# Side-chain recognition between a minibinder and a BrnT family toxin

The starting design was a helical minibinder of 65 residues, set against a bacterial toxin of the BrnT family. All structures and binding effects described here were predicted by computation, and none was measured.

Target sequence: MQLYEIIWKDQFIEKLAVKHGVRTDEVEEVLFSRSHVRKAQKGRIKGEDLYVAYGQTNAGRYLIIFFVRKNKTSALPISARDMTQSERRYYEQQT

Starting binder sequence: DPEMEKEAKRMLKELEVLKKKLEKMGMEEEKEIVEMIMKMLKKNNPVIKSPALKIGQDMKDFFSQ

The binder laid its second and third helices across the target's strands and neighbouring loops and helices. On helix 2, Glu29 and Glu30 paired with target Lys9, and Glu32 and Glu35 with target Arg44, while Ile33 and Met36 met nonpolar strand residues. On helix 3, Pro51 and Ile55 rested against target Phe66, Asp58 formed hydrogen bonds with target His20 and Ser79, and Phe62 and Phe63 lay beside target Phe12.

Each variant carried one edit to the best design so far, called the reference, and was judged against it.

## 1. Binder position 62

Changing phenylalanine 62 to tyrosine gave a predicted gain in binding, and the variant became the reference. The phenylalanine had lain against target Phe12 and Lys15, whereas the tyrosine only grazed target Gln11. Elsewhere, binder Met36 reached target Asp49. A hydroxyl can suit a partly exposed ring, but these contacts did not explain the gain.

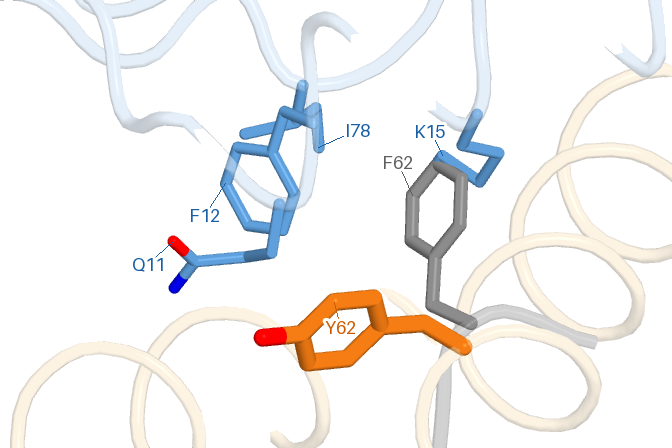
Phenylalanine 62 (gray, the old side chain) to tyrosine (orange, the new), with target Gln11, Phe12, Lys15 and Ile78 in blue. Here and below, any dashes link polar atoms that lie close in one sampled model; the text follows the consensus of the predictions, so the two can differ.

## 2. Binder position 51

The edit of proline 51 to phenylalanine was predicted to boost binding greatly and was carried forward. Proline had touched only target Phe66, while the new ring spanned target Val52, Ile64 and Phe66. Fuller burial of this hydrophobic strand surface was the likely cause, although other contacts shifted too, including a new hydrogen bond from binder Lys43 to the backbone of target Ala40.

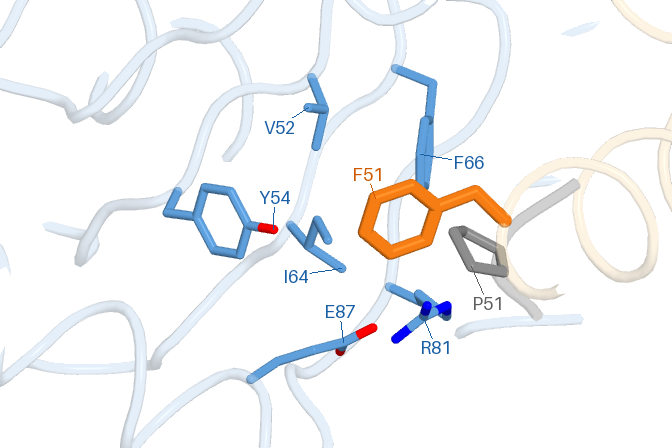
Proline 51 to phenylalanine, with target residues including Val52, Ile64 and Phe66.

## 3. Binder position 33

A large predicted loss followed the change of isoleucine 33 to arginine, so the reference stood. The isoleucine had sat against target Phe12 and Ile78. Arginine instead formed a hydrogen bond to the backbone of target Lys46, with the binder in a different orientation. The nonpolar site probably could not accommodate a charge.

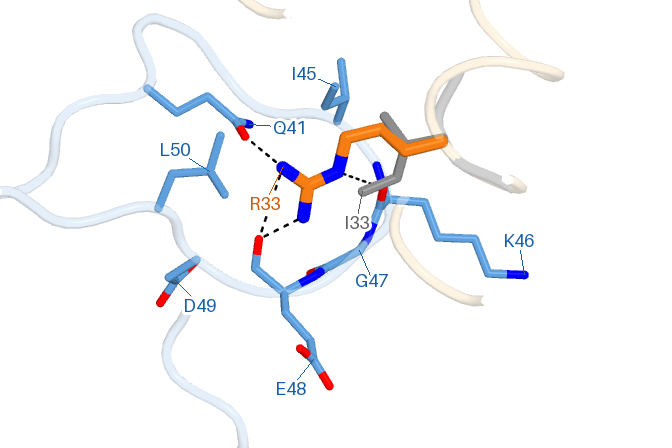
Isoleucine 33 to arginine, with the old binder laid onto the new pose and target Ile45, Lys46 and Glu48 among the residues drawn.

## 4. Binder position 58

Lengthening aspartate 58 to glutamate was predicted to diminish binding sharply, and the edit was dropped. Aspartate had made a salt bridge with target Lys19 and hydrogen bonds with target His20 and Ser79. The variant could not be placed reliably on the target. Since the charge was unchanged, this polar cluster appeared to need the shorter side chain's reach.

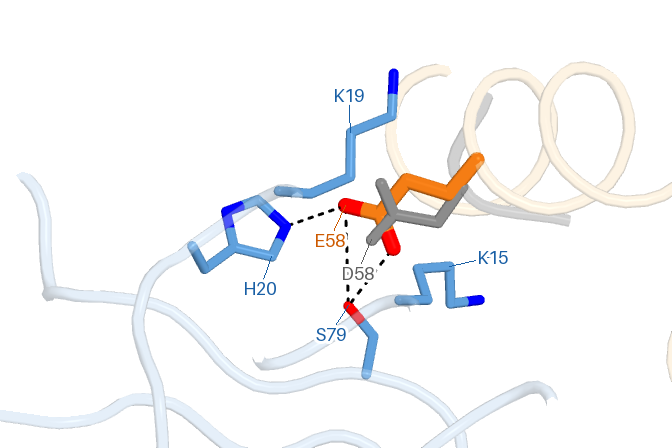
Aspartate 58 to glutamate, with target Lys15, Lys19, His20 and Ser79.

## 5. Binder position 30

Changing glutamate 30 to leucine brought a large predicted loss and was not retained. Leucine stayed against target Lys9 and also reached target Phe12, but it could not form the salt bridge to the lysine. Binder Glu29 and Met36 lost some packing as well. The added nonpolar contact was apparently a poor exchange for the charge pair.

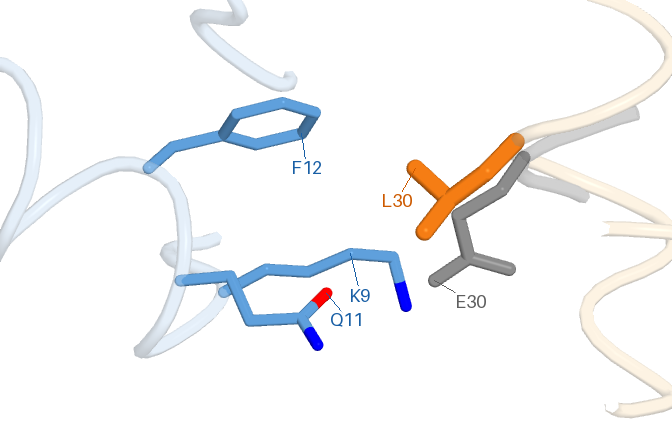
Glutamate 30 to leucine, with target Lys9, Gln11 and Phe12.

## 6. Binder position 33

The edit of isoleucine 33 to leucine was predicted to diminish binding, leaving the reference in place. Both isomers touched target Phe12 and Ile78, so their own contacts did not explain the difference. Binder Glu29 lost its packing with target Leu76, and binder Glu30 with target Lys9, suggesting that the altered branching disturbed the fit nearby.

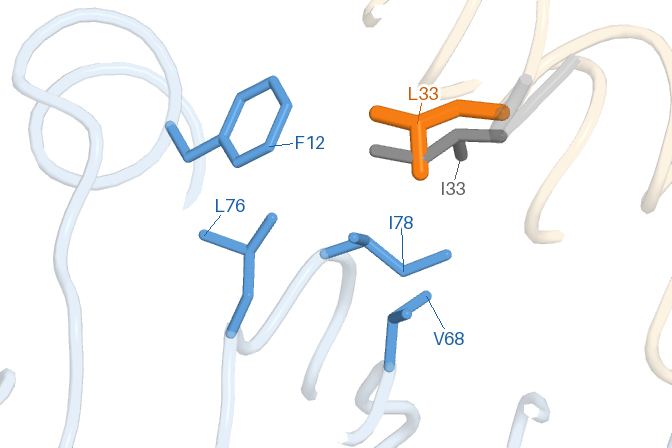
Isoleucine 33 to leucine, with target Phe12, Val68, Leu76 and Ile78.

## 7. Binder position 54

A predicted gain came from changing lysine 54 to phenylalanine, and this variant became the reference. The lysine, on helix 3, had lacked a stable partner in the previous reference. The ring settled against target His20, Phe66 and Arg81, and neighbouring binder Ile55 reached target Leu50. An aromatic face probably suited these flat side chains better than a flexible cation near an arginine did.

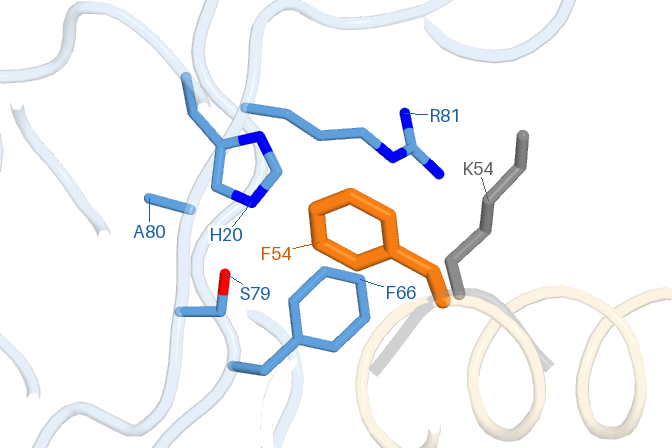
Lysine 54 to phenylalanine, with target residues including His20, Phe66 and Arg81.

## 8. Binder position 63

Changing phenylalanine 63 to isoleucine left predicted binding about the same, and phenylalanine stayed. The ring had touched target Gln11 and Phe12, whereas isoleucine made no lasting contact. This packing near the end of helix 3 therefore seemed to contribute little.

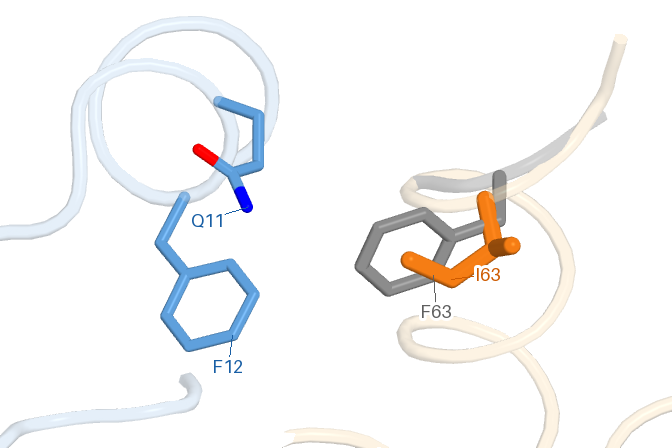
Phenylalanine 63 to isoleucine, with target Gln11 and Phe12.

## 9. Binder position 62

The edit of tyrosine 62 to glutamate produced no clear predicted change and was not kept. In the current reference, the tyrosine lay against target Gln11, Phe12 and Lys15, with hydrogen bonds to the backbone of target Ile78 and from its own backbone to Gln11. Glutamate kept only the packing with Gln11. The contacts did not explain why losing so much cost so little.

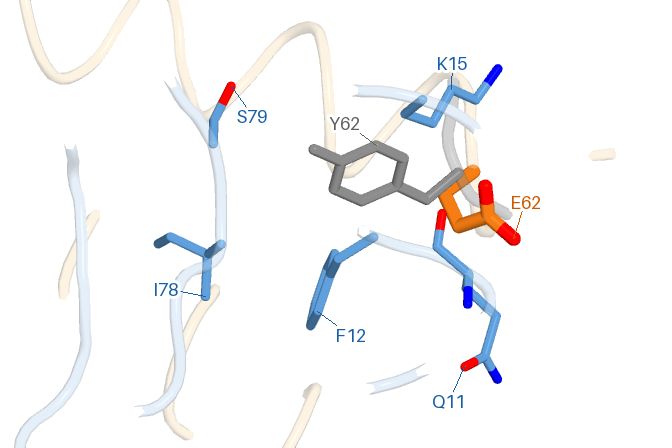
Tyrosine 62 to glutamate, with target Gln11, Phe12, Lys15, Ile78 and Ser79.

## 10. Binder position 32

Trimming glutamate 32 to glycine was predicted to be roughly neutral, so the reference stood. The edit removed both packing and a salt bridge with target Arg44. That loop residue still had binder Glu35 as a partner, which may have made the second acid dispensable.

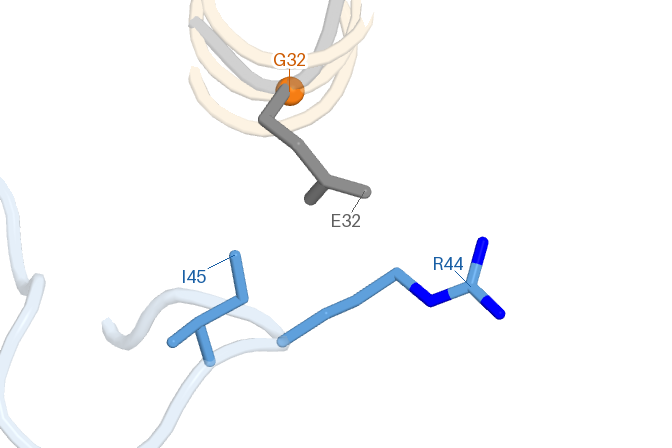
Glutamate 32 to glycine, with target Arg44 and Ile45.

## 11. Binder position 51

Neither a gain nor a loss was predicted for phenylalanine 51 to tyrosine, and phenylalanine remained. The new ring covered the same target Val52, Ile64 and Phe66, and added a hydrogen bond to target Tyr54. That bond may only have repaid the cost of taking the hydroxyl out of water.

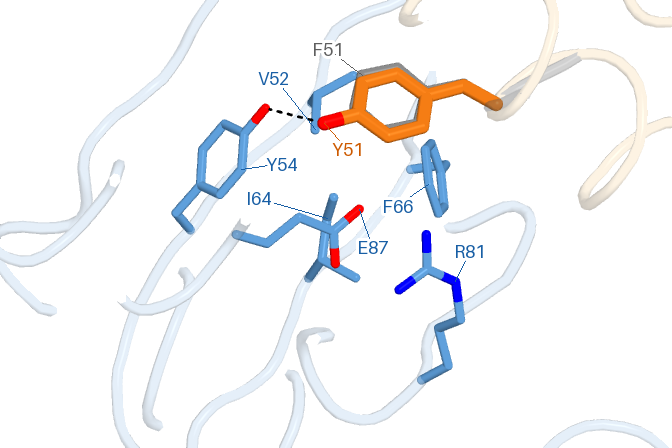
Phenylalanine 51 to tyrosine, with target residues including Val52, Tyr54, Ile64 and Phe66.

## 12. Binder position 33

Enlarging isoleucine 33 to phenylalanine left predicted binding essentially level and was not adopted. Isoleucine touched only target Ile78 in this reference, while the ring also reached target Phe12, Val68 and Leu76. As with leucine, binder Glu29 and Glu30 lost some packing. The ring's wider coverage may have offset a cost that leucine could not.

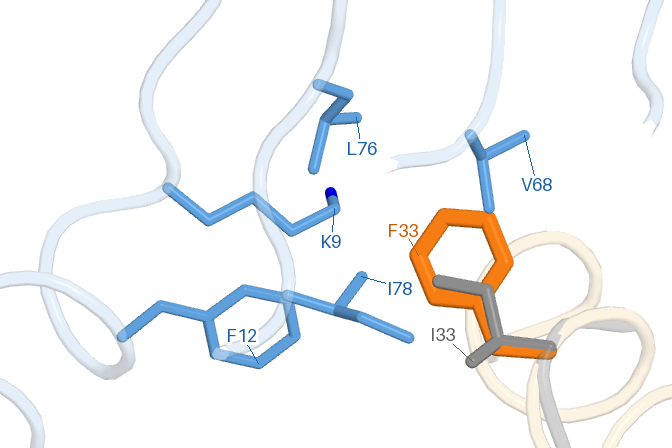
Isoleucine 33 to phenylalanine, with target Lys9, Phe12, Val68, Leu76 and Ile78.

## 13. Binder position 35

Changing glutamate 35 to tryptophan had little predicted effect, and the reference was kept. A salt bridge with target Arg44 gave way to packing against target Gly43 and Arg44. Either the two interactions were of similar worth, or neither mattered much on this loop.

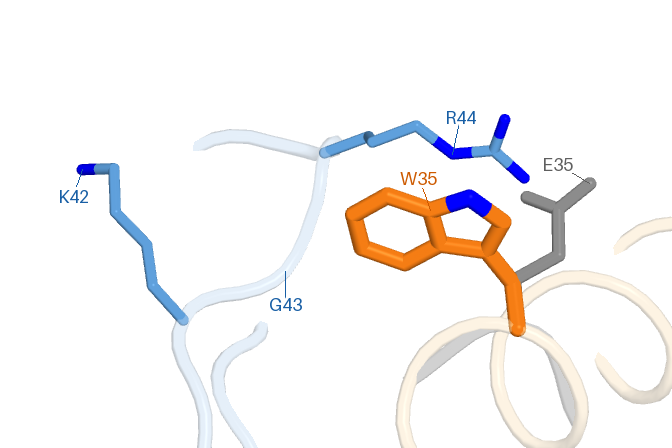
Glutamate 35 to tryptophan, with target Lys42, Gly43 and Arg44.

## 14. Binder position 32

Predicted binding held steady on changing glutamate 32 to valine, and the edit was set aside. Valine touched target Ile45 in place of Arg44. The arginine paired with binder Glu28 but also came near the like charge of binder Lys31. As with glycine, the acid at position 32 appeared replaceable.

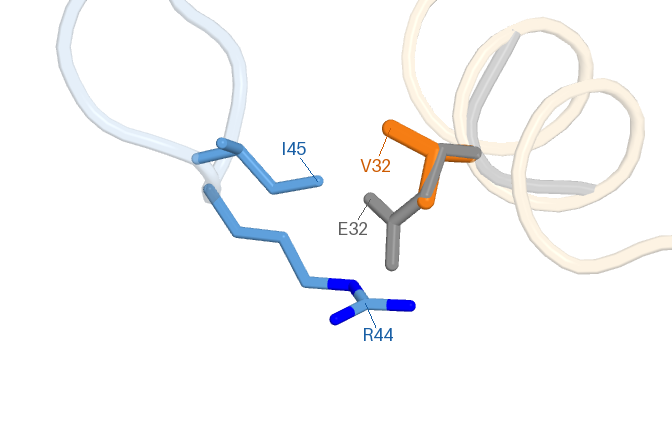
Glutamate 32 to valine, with target Arg44 and Ile45.

## 15. Binder position 43

The edit of lysine 43 to arginine made no appreciable difference to predicted binding, so lysine stayed. From the loop between helices 2 and 3, both residues formed hydrogen bonds with target Gln41 and the backbone of target Ala40. Either long, positively charged donor seemed adequate.

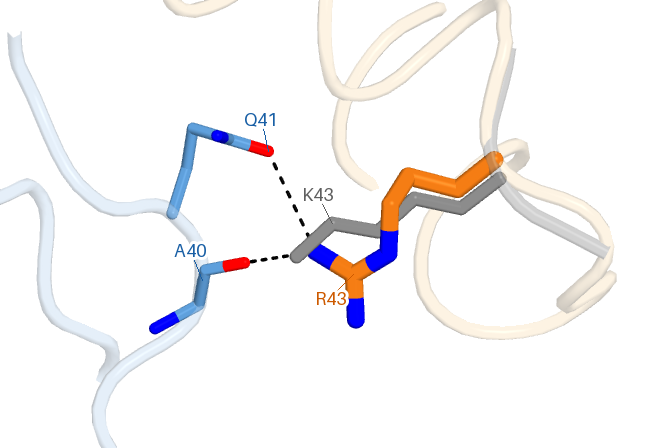
Lysine 43 to arginine, with target Ala40 and Gln41.

## 16. Binder position 40

Changing methionine 40 to glutamine was predicted to diminish binding greatly, and the variant was discarded. Glutamine kept the contacts with target Gln41 and Leu50 and added a hydrogen bond to Gln41. However, binder Met36 lost touch with that residue, and target Arg44 lost its packing with binder Glu32 and its salt bridge with binder Glu35. A polar amide was probably costly to bury against the leucine.

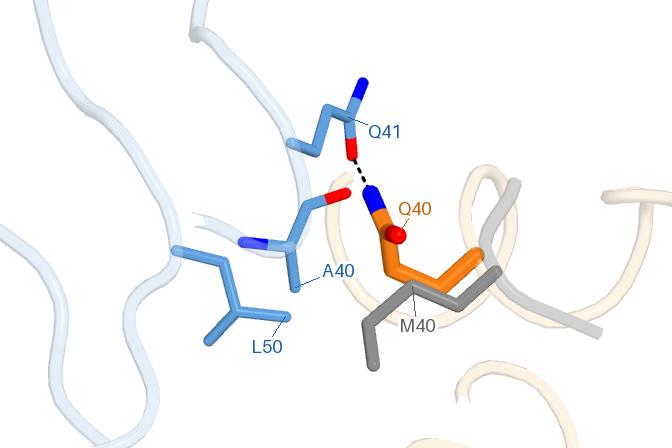
Methionine 40 to glutamine, with target Ala40, Gln41 and Leu50.

## 17. Binder position 40

The edit of methionine 40 to tyrosine gave a predicted loss, and methionine remained. Tyrosine also met target Gln41 and Leu50, adding a hydrogen bond to the leucine's backbone. The same contacts with target Arg44 were lost, and binder Glu32 approached the like charge of target Glu48. The rigid ring may have displaced helix 2 where flexible methionine had fitted.

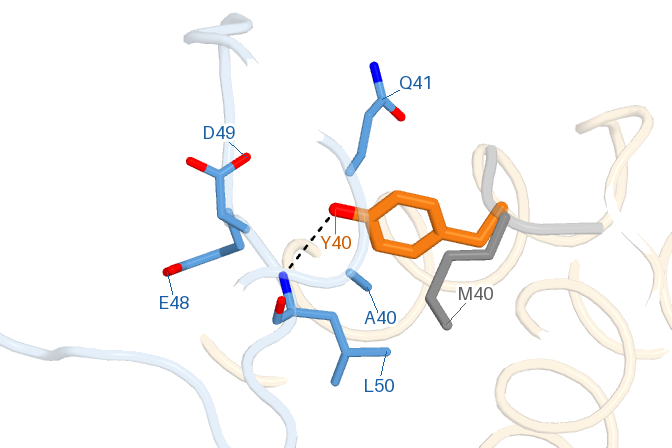
Methionine 40 to tyrosine, with target residues including Gln41, Glu48 and Leu50.

## 18. Binder position 39

Shortening lysine 39 to threonine left predicted binding much as it was, and the reference stood. Both side chains touched target Gln41, so length and charge seemed unimportant here. Binder Met40 parted from target Leu50, and binder Lys43 lost its hydrogen bond to target Ala40, without evident cost.

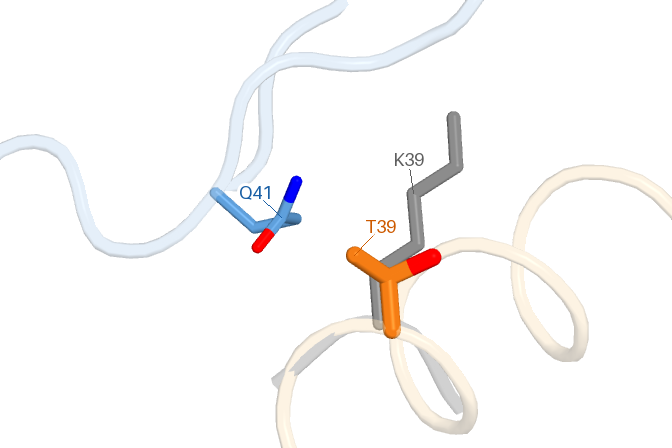
Lysine 39 to threonine, with target Gln41.

## 19. Binder position 36

A predicted loss accompanied the change of methionine 36 to arginine, which was not kept. Methionine had nestled among target Gln41, Gly43, Asp49, Leu50 and Val68. Arginine retained only Gln41 of these and turned to target Glu48, making a salt bridge and a hydrogen bond to its backbone. These polar links apparently did not make up for the lost nonpolar packing.

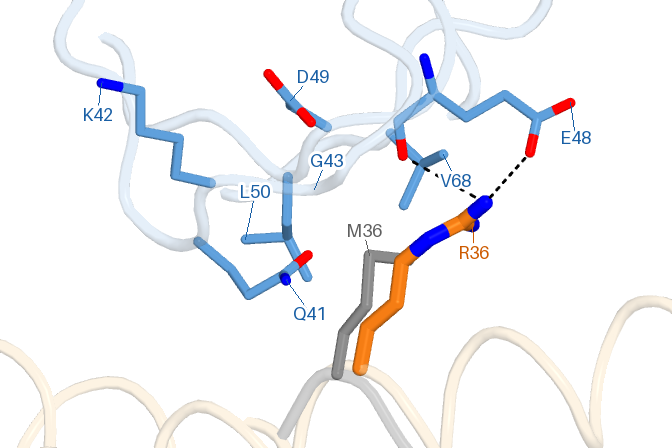
Methionine 36 to arginine, with target residues including Gln41, Glu48, Leu50 and Val68.

## The resulting design

The best design was variant 7, which combined phenylalanine 62 to tyrosine, proline 51 to phenylalanine and lysine 54 to phenylalanine, all on helix 3. It showed a large predicted gain over the start, and its interface was modelled with confidence.

Final binder sequence: DPEMEKEAKRMLKELEVLKKKLEKMGMEEEKEIVEMIMKMLKKNNPVIKSFALFIGQDMKDYFSQ

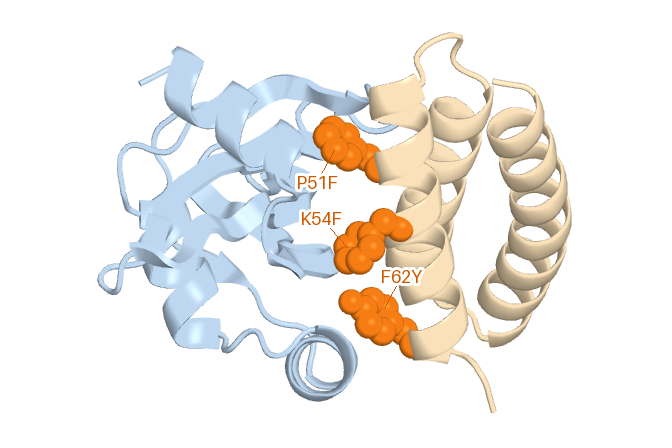
The final complex, with the target in pale blue, the binder in pale orange and the side chains that differ from the start as orange spheres.

## What this target wants from a binder

The predictions favored aromatic rings around target Phe66. At binder position 51, phenylalanine or tyrosine extended the coverage to target Val52 and Ile64, and at position 54, phenylalanine reached target His20 and Arg81. On helix 2, they favored isoleucine or phenylalanine at position 33, facing target Ile78, and methionines at 36 and 40, beside target Gln41 and Leu50.

Two binder acids also appeared to carry the interface: Asp58, held among target Lys19, His20 and Ser79, and Glu30, paired with target Lys9. Binder positions 32, 35, 39, 43 and 63 tolerated the single edits tried, and at position 62 tyrosine was preferred to phenylalanine, with glutamate later doing about as well as tyrosine.

The predictions argued against arginine at binder position 33 or 36, leucine at 30 or 33, glutamine or tyrosine at 40, and glutamate at 58. Overall, they favored covering the target's nonpolar strand surface while preserving the two acid anchors, and they did not reward trading a fitted hydrophobic side chain for a new hydrogen bond or salt bridge.